# Nanobody variants against a Bacillota thioredoxin-like protein

Target, a thioredoxin-like fold domain-containing protein: MKKVLMMIQESCPYCRQALRMMDELKEERPEYKAVEVKIVDENREKALADSLDYWYVPTYFVDGVKVHEGVPTMEKVRKVYEKALN

Starting nanobody: QVQLQESGGGLVQPGGSLRLSCAASGSIYRSDVMGWYRQAPGKQREPVAISLSRDTTEYAEPVKGRFTISRDNAQNKVYLQMNSLKPEDTAVYYCWLWGYAGGSESWGQGTQVTVSS

The target site combined helical residues (Pro13, Tyr14, Arg16, Gln17, Arg20) with loop residues (Gln9, Ser11, Cys12, Glu42, Trp55, Tyr56, Val57, Gly70, Val71). Numbering is sequential along each chain rather than by an antibody scheme, and all mutations were in the binder. Every structure and binding effect here was computed, not measured.

## G103K

Gly103 in CDR3 made a backbone hydrogen bond to target Gln9. Binding was predicted to improve, and G103K became the running best. Lys103 kept that bond and, on the target, added a salt bridge with Glu42, a hydrogen bond to the Trp55 backbone and packing against Trp55 and Val57. The backbone of binder Ala101 also bonded to target Trp55. Lysine's long hydrocarbon stem and charged tip probably suited this hydrophobic patch beside an acid.

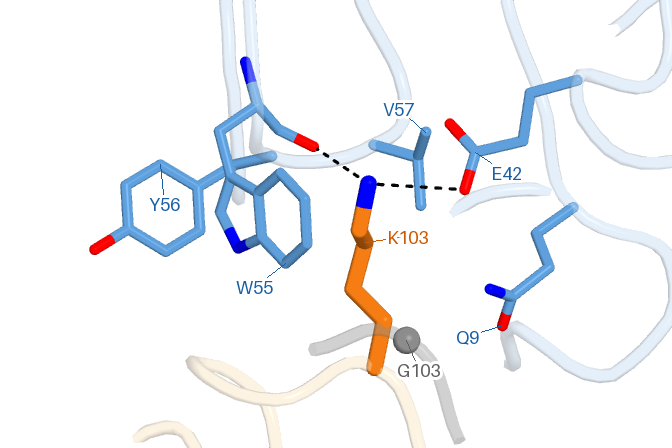
G103K near target Gln9, Glu42, Trp55 and Val57, with the old side chain gray, the new one orange and target residues blue. These views use one predicted model apiece and draw its polar contacts as dashes; some don't hold up in repeat predictions, and the text doesn't count them.

## S53I and T56S

In CDR2, Ser53 had no lasting target contact and Thr56 grazed target Gln17. The sequence containing both mutations was predicted to bind more tightly and became the running best. Ile53 packed against target Tyr14, while Ser56 still grazed Gln17. Binder Lys103 gained packing against target Gln9, and binder Trp98 lost its hydrogen bond to it. Covering the tyrosine may have helped, but neither mutation was tested alone.

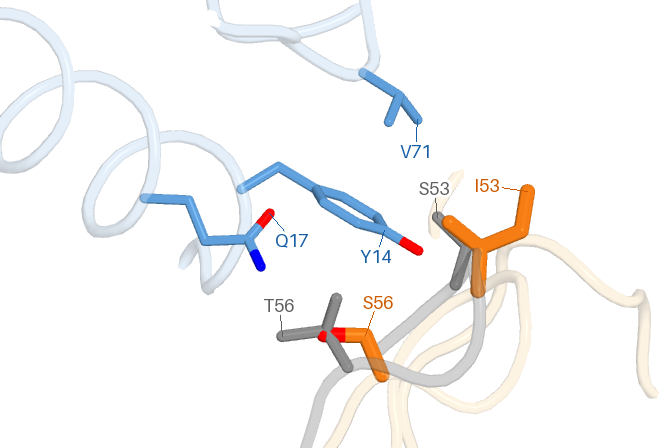
S53I and T56S with target Tyr14, Gln17 and Val71.

## I50R

Ile50 in CDR2 lay at the fringe of target Pro13 and Arg16. Set against the running best, I50R was a much weaker predicted binder and was dropped. Arg50 sat close to target Arg16, so repulsion between positive charges was a likely cause.

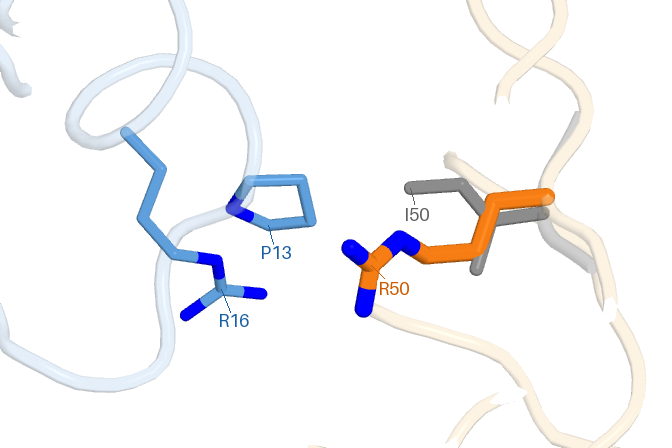
I50R with target Pro13 and Arg16.

## Y100D

Tyr100 in CDR3 packed against target Tyr14, Tyr56, Gly70 and Val71. The prediction for Y100D was greatly reduced binding, and it was discarded. No reliable pose emerged. A short, charged aspartate presumably could not replace a ring among these largely hydrophobic neighbors.

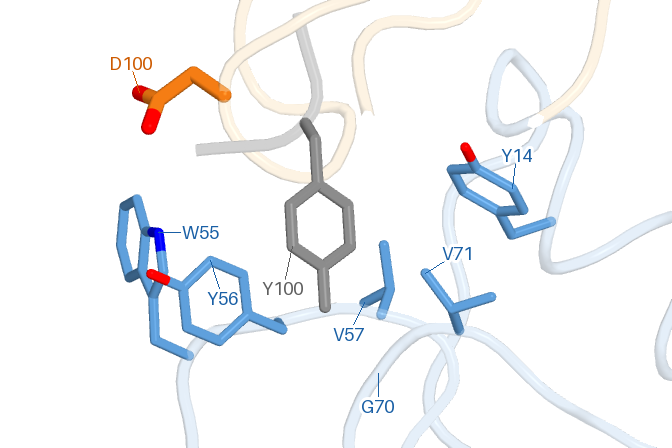
Y100D laid onto the earlier pose, with target Tyr14, Tyr56, Gly70 and Val71.

## V33K

Val33 in CDR1 rested against target Pro13 and Tyr14. V33K was expected to weaken binding severely and was not kept. The nanobody took a different pose, in which Lys33 had no stable target contact. A long, charged side chain probably fitted poorly against the two rings.

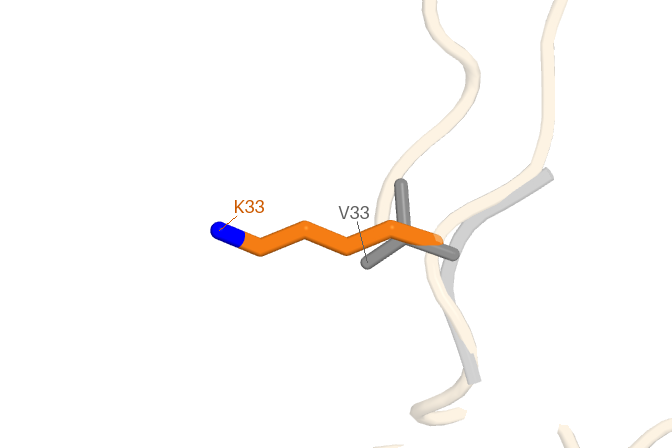
V33K, with the old binder laid onto the variant's pose.

## V33T and L52M

Val33 contacted target Pro13 and Tyr14, and Leu52 in CDR2 contacted target Tyr14 and Gln17. Predicted binding was heavily impaired, and the pair was dropped. The pose was too uncertain to interpret. Either threonine's polar hydroxyl or methionine's longer, more flexible chain could have disturbed packing around the target tyrosine.

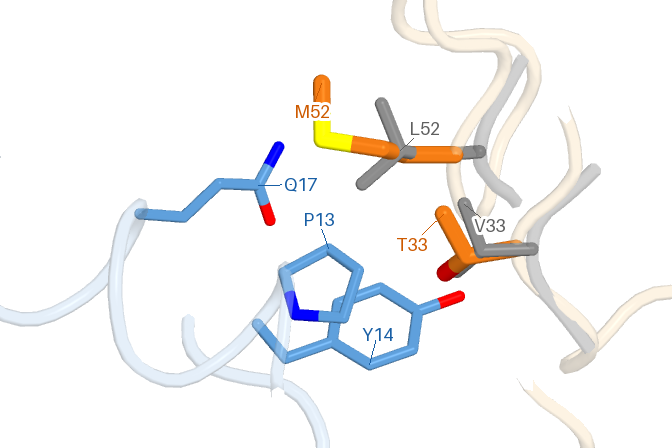
V33T and L52M laid onto the earlier pose, with target Pro13, Tyr14 and Gln17.

## S56N and Y100R

Ser56 only brushed target Gln17, whereas Tyr100 lay against target Tyr14, Tyr56, Gly70 and Val71. This sequence was predicted to bind far more loosely and was set aside. It gave no dependable pose. Given the Y100D result, exchanging the ring for a charge was the likelier cause, though S56N could have contributed.

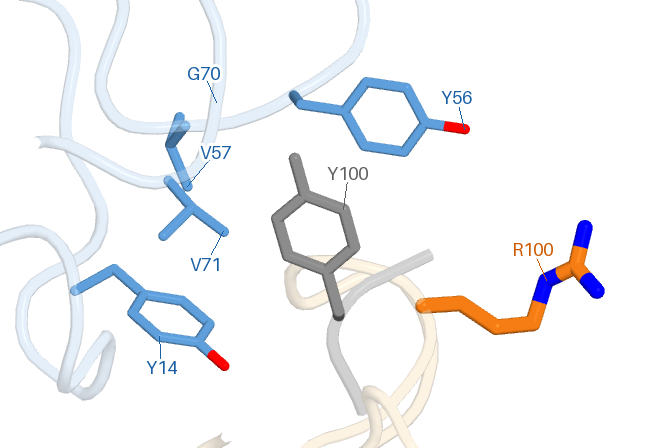
Y100R with target Tyr14, Tyr56, Gly70 and Val71.

## S31N

Ser31 in CDR1 made a backbone hydrogen bond to target Tyr14. S31N was a stronger predicted binder than the running best and replaced it. Asn31 retained the bond and also packed against target Val71, a reach that may explain the gain. Meanwhile, binder Leu52 lost its packing against target Gln17, and binder Ile53 its packing against target Tyr14.

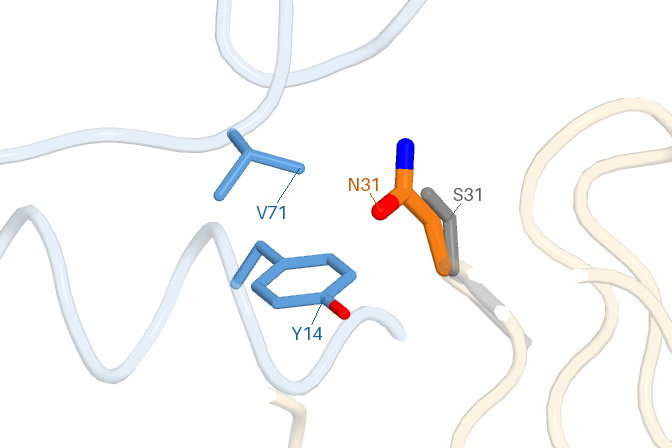
S31N with target Tyr14 and Val71.

## L52I

Leu52 now packed only against target Tyr14. The prediction was that L52I did little to binding, so leucine stayed. Ile52 touched target Pro13, Tyr14 and Gln17, but the wider contact brought no clear benefit. Either branched hydrophobic residue appeared adequate.

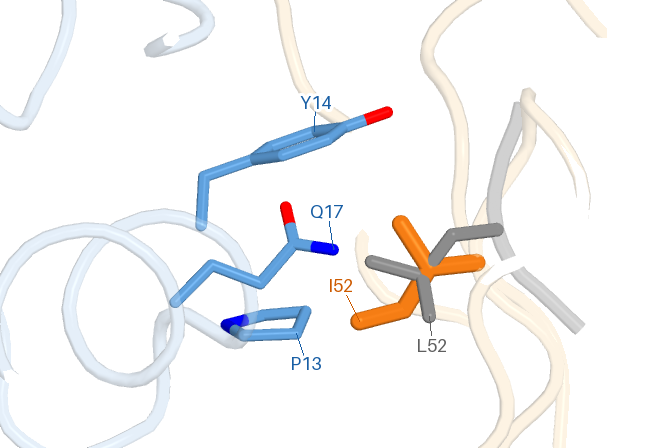
L52I with target Pro13, Tyr14 and Gln17.

## K103G

Lys103 engaged target Gln9, Glu42, Trp55 and Val57. Reverting it to glycine was expected to weaken binding, and lysine was retained. Gly103 kept only the backbone hydrogen bond to target Gln9. Binder Trp98 regained its bond to that glutamine and binder Leu52 its packing against target Gln17, but these apparently could not replace lysine's contacts.

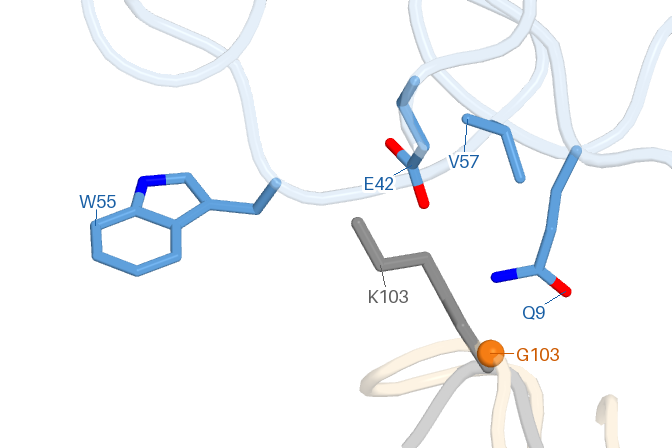
K103G with target Gln9, Glu42, Trp55 and Val57.

## N31S and V33L

Asn31 bonded to target Tyr14 and touched target Val71, while Val33 sat against target Pro13 and Tyr14. Modelled binding was severely impaired, and neither mutation was kept. No convincing pose was found. Earlier designs had docked with Ser31, so suspicion fell on Leu33, hydrophobic but perhaps too large. It was not tested alone.

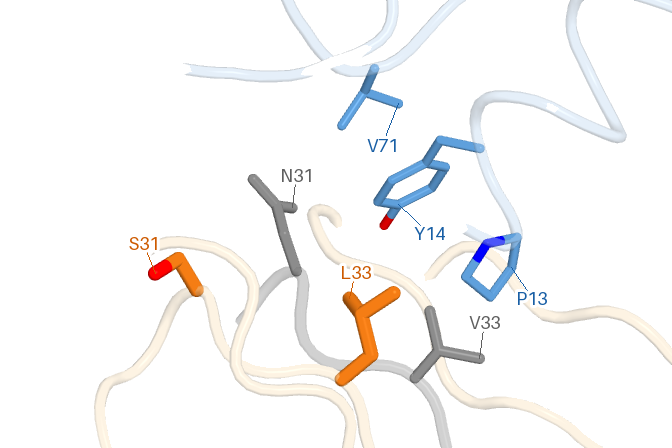
N31S and V33L with target Pro13, Tyr14 and Val71.

## I53S and K103G

Ile53 by now only skimmed target Tyr14 and Val71, while Lys103 contacted target Gln9, Glu42, Trp55 and Val57. The doubly reverted sequence was predicted to bind more loosely and was dropped. Ser53 hydrogen-bonded to target Tyr14, but Gly103 hardly reached the target, and binder Ala101 lost its bond to target Trp55. K103G alone had a similar outcome, so no clear effect could be assigned to I53S.

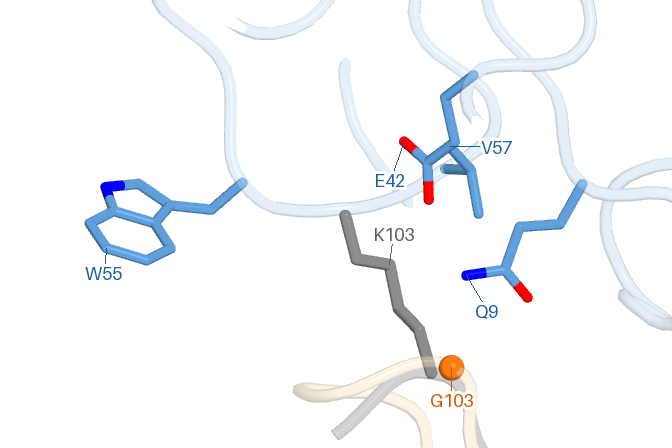
K103G in the double variant, with target Gln9, Glu42, Trp55 and Val57.

## V33R and S56G

Val33 lay against target Pro13 and Tyr14, and Ser56 grazed target Gln17. Compared with the running best, this variant was a far weaker predicted binder and was discarded. Its pose was unreliable. Arginine's bulk and charge were the likelier cause, as with Lys33, although glycine might also have loosened CDR2.

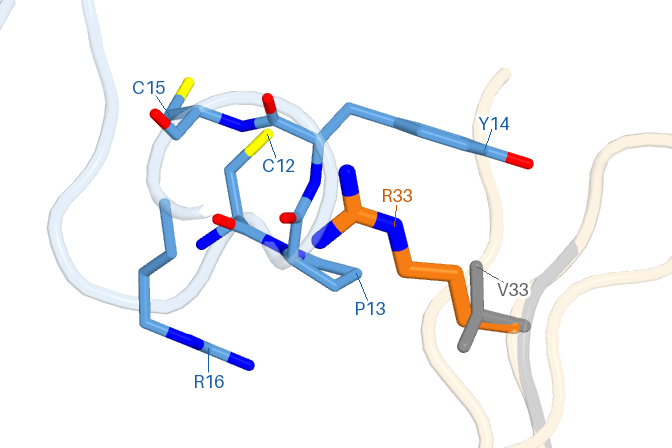
V33R laid onto the earlier pose, with target Cys12, Pro13, Tyr14 and Arg16.

## Y100W

Tyr100 packed against target Tyr14, Tyr56, Gly70 and Val71, and hydrogen-bonded to the Val71 backbone. The prediction for Y100W was reduced binding, so tyrosine stayed. Trp100 kept the same packing partners but lost the hydrogen bond. Binder Asn31 lost its packing against target Val71, while binder Ile53 regained target Tyr14. An aromatic ring seemed to preserve docking, with tyrosine's size and hydroxyl fitting better.

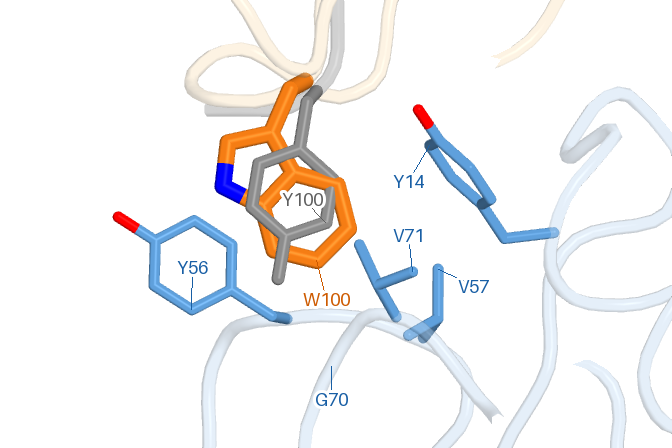
Y100W with target Tyr14, Tyr56, Gly70 and Val71.

## N31Y

Asn31 contacted target Val71 and bonded through its backbone to target Tyr14. N31Y was expected to leave binding about unchanged and was not adopted. Tyr31 kept both interactions and added packing against target Tyr14. Reaching the valine may have mattered more than extra bulk.

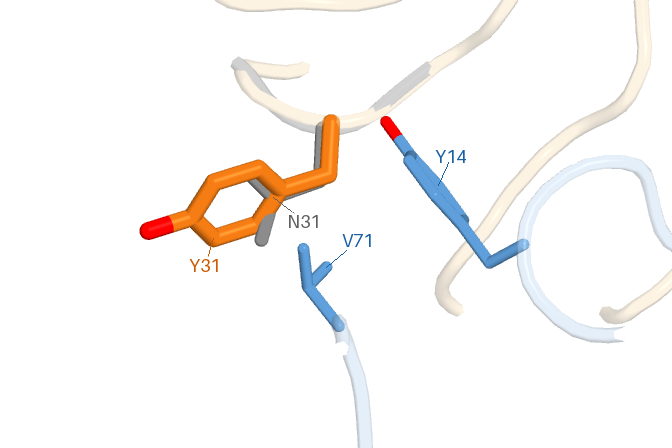
N31Y with target Tyr14 and Val71.

## V33T and K103G

Val33 touched target Pro13 and Tyr14, and Lys103 touched target Gln9, Glu42, Trp55 and Val57. Predicted binding was greatly impaired, and the running best stood. Gly103 kept only its backbone bond, and binder Ala101 lost its bond to target Trp55. The drop exceeded that of K103G alone, implicating threonine. Thr33 still packed against both target rings, so the contacts did not explain this, but burying a hydroxyl may have been costly.

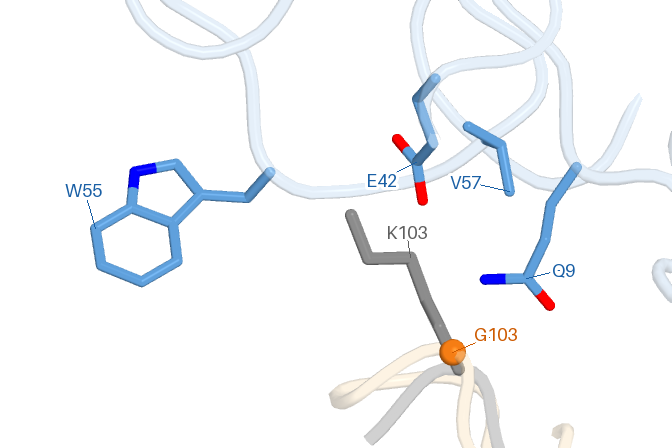
K103G in the double variant, with target Gln9, Glu42, Trp55 and Val57.

## V33R

Val33, packed against target Pro13 and Tyr14, was changed to arginine alone. This sequence was predicted to bind much more loosely and was not kept. No trustworthy pose emerged. Arginine thus sufficed for a large loss without S56G, consistent with a snug, nonpolar spot.

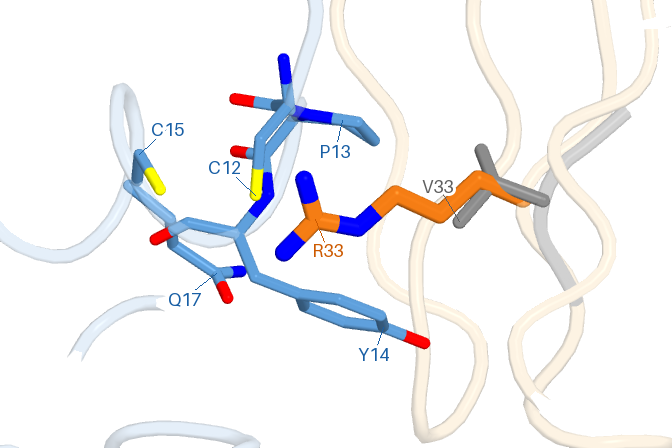
V33R laid onto the earlier pose, with target Cys12, Pro13, Tyr14 and Gln17.

## Overall best design

The best design carried S31N, S53I, T56S and G103K. It was predicted to bind far better than the starting nanobody, with a confidently modelled interface.

Final sequence: QVQLQESGGGLVQPGGSLRLSCAASGSIYRNDVMGWYRQAPGKQREPVAISLIRDSTEYAEPVKGRFTISRDNAQNKVYLQMNSLKPEDTAVYYCWLWGYAGKSESWGQGTQVTVSS

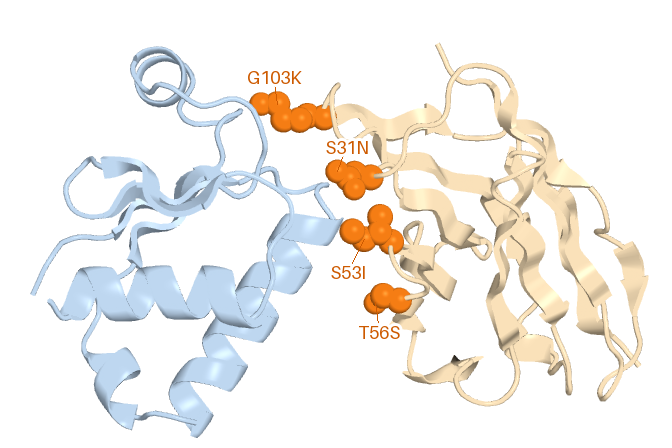
The final complex, with the target pale blue, the binder pale orange and side chains that differ from the start as orange spheres.

## What the target wants from a binder

The predictions favored close, hydrophobic packing around target Pro13 and Tyr14. Binder position 33 needed small, nonpolar valine, position 52 accepted leucine or isoleucine, and position 100 did best with tyrosine, which also bonded to the target Val71 backbone. Binder Trp96 and Trp98 packed against this core, and binder Glu58 paired with target Arg20, but none of these was varied.

Around the core, the predictions favored lysine at binder position 103, reaching target Trp55 and Glu42, and asparagine or tyrosine at 31, reaching target Val71. The separate value of binder Ile53 and Ser56 remained unresolved. The changes to avoid were larger or more polar residues at 33, charged residues at 100, arginine at 50 beside target Arg16, and a return to glycine at 103.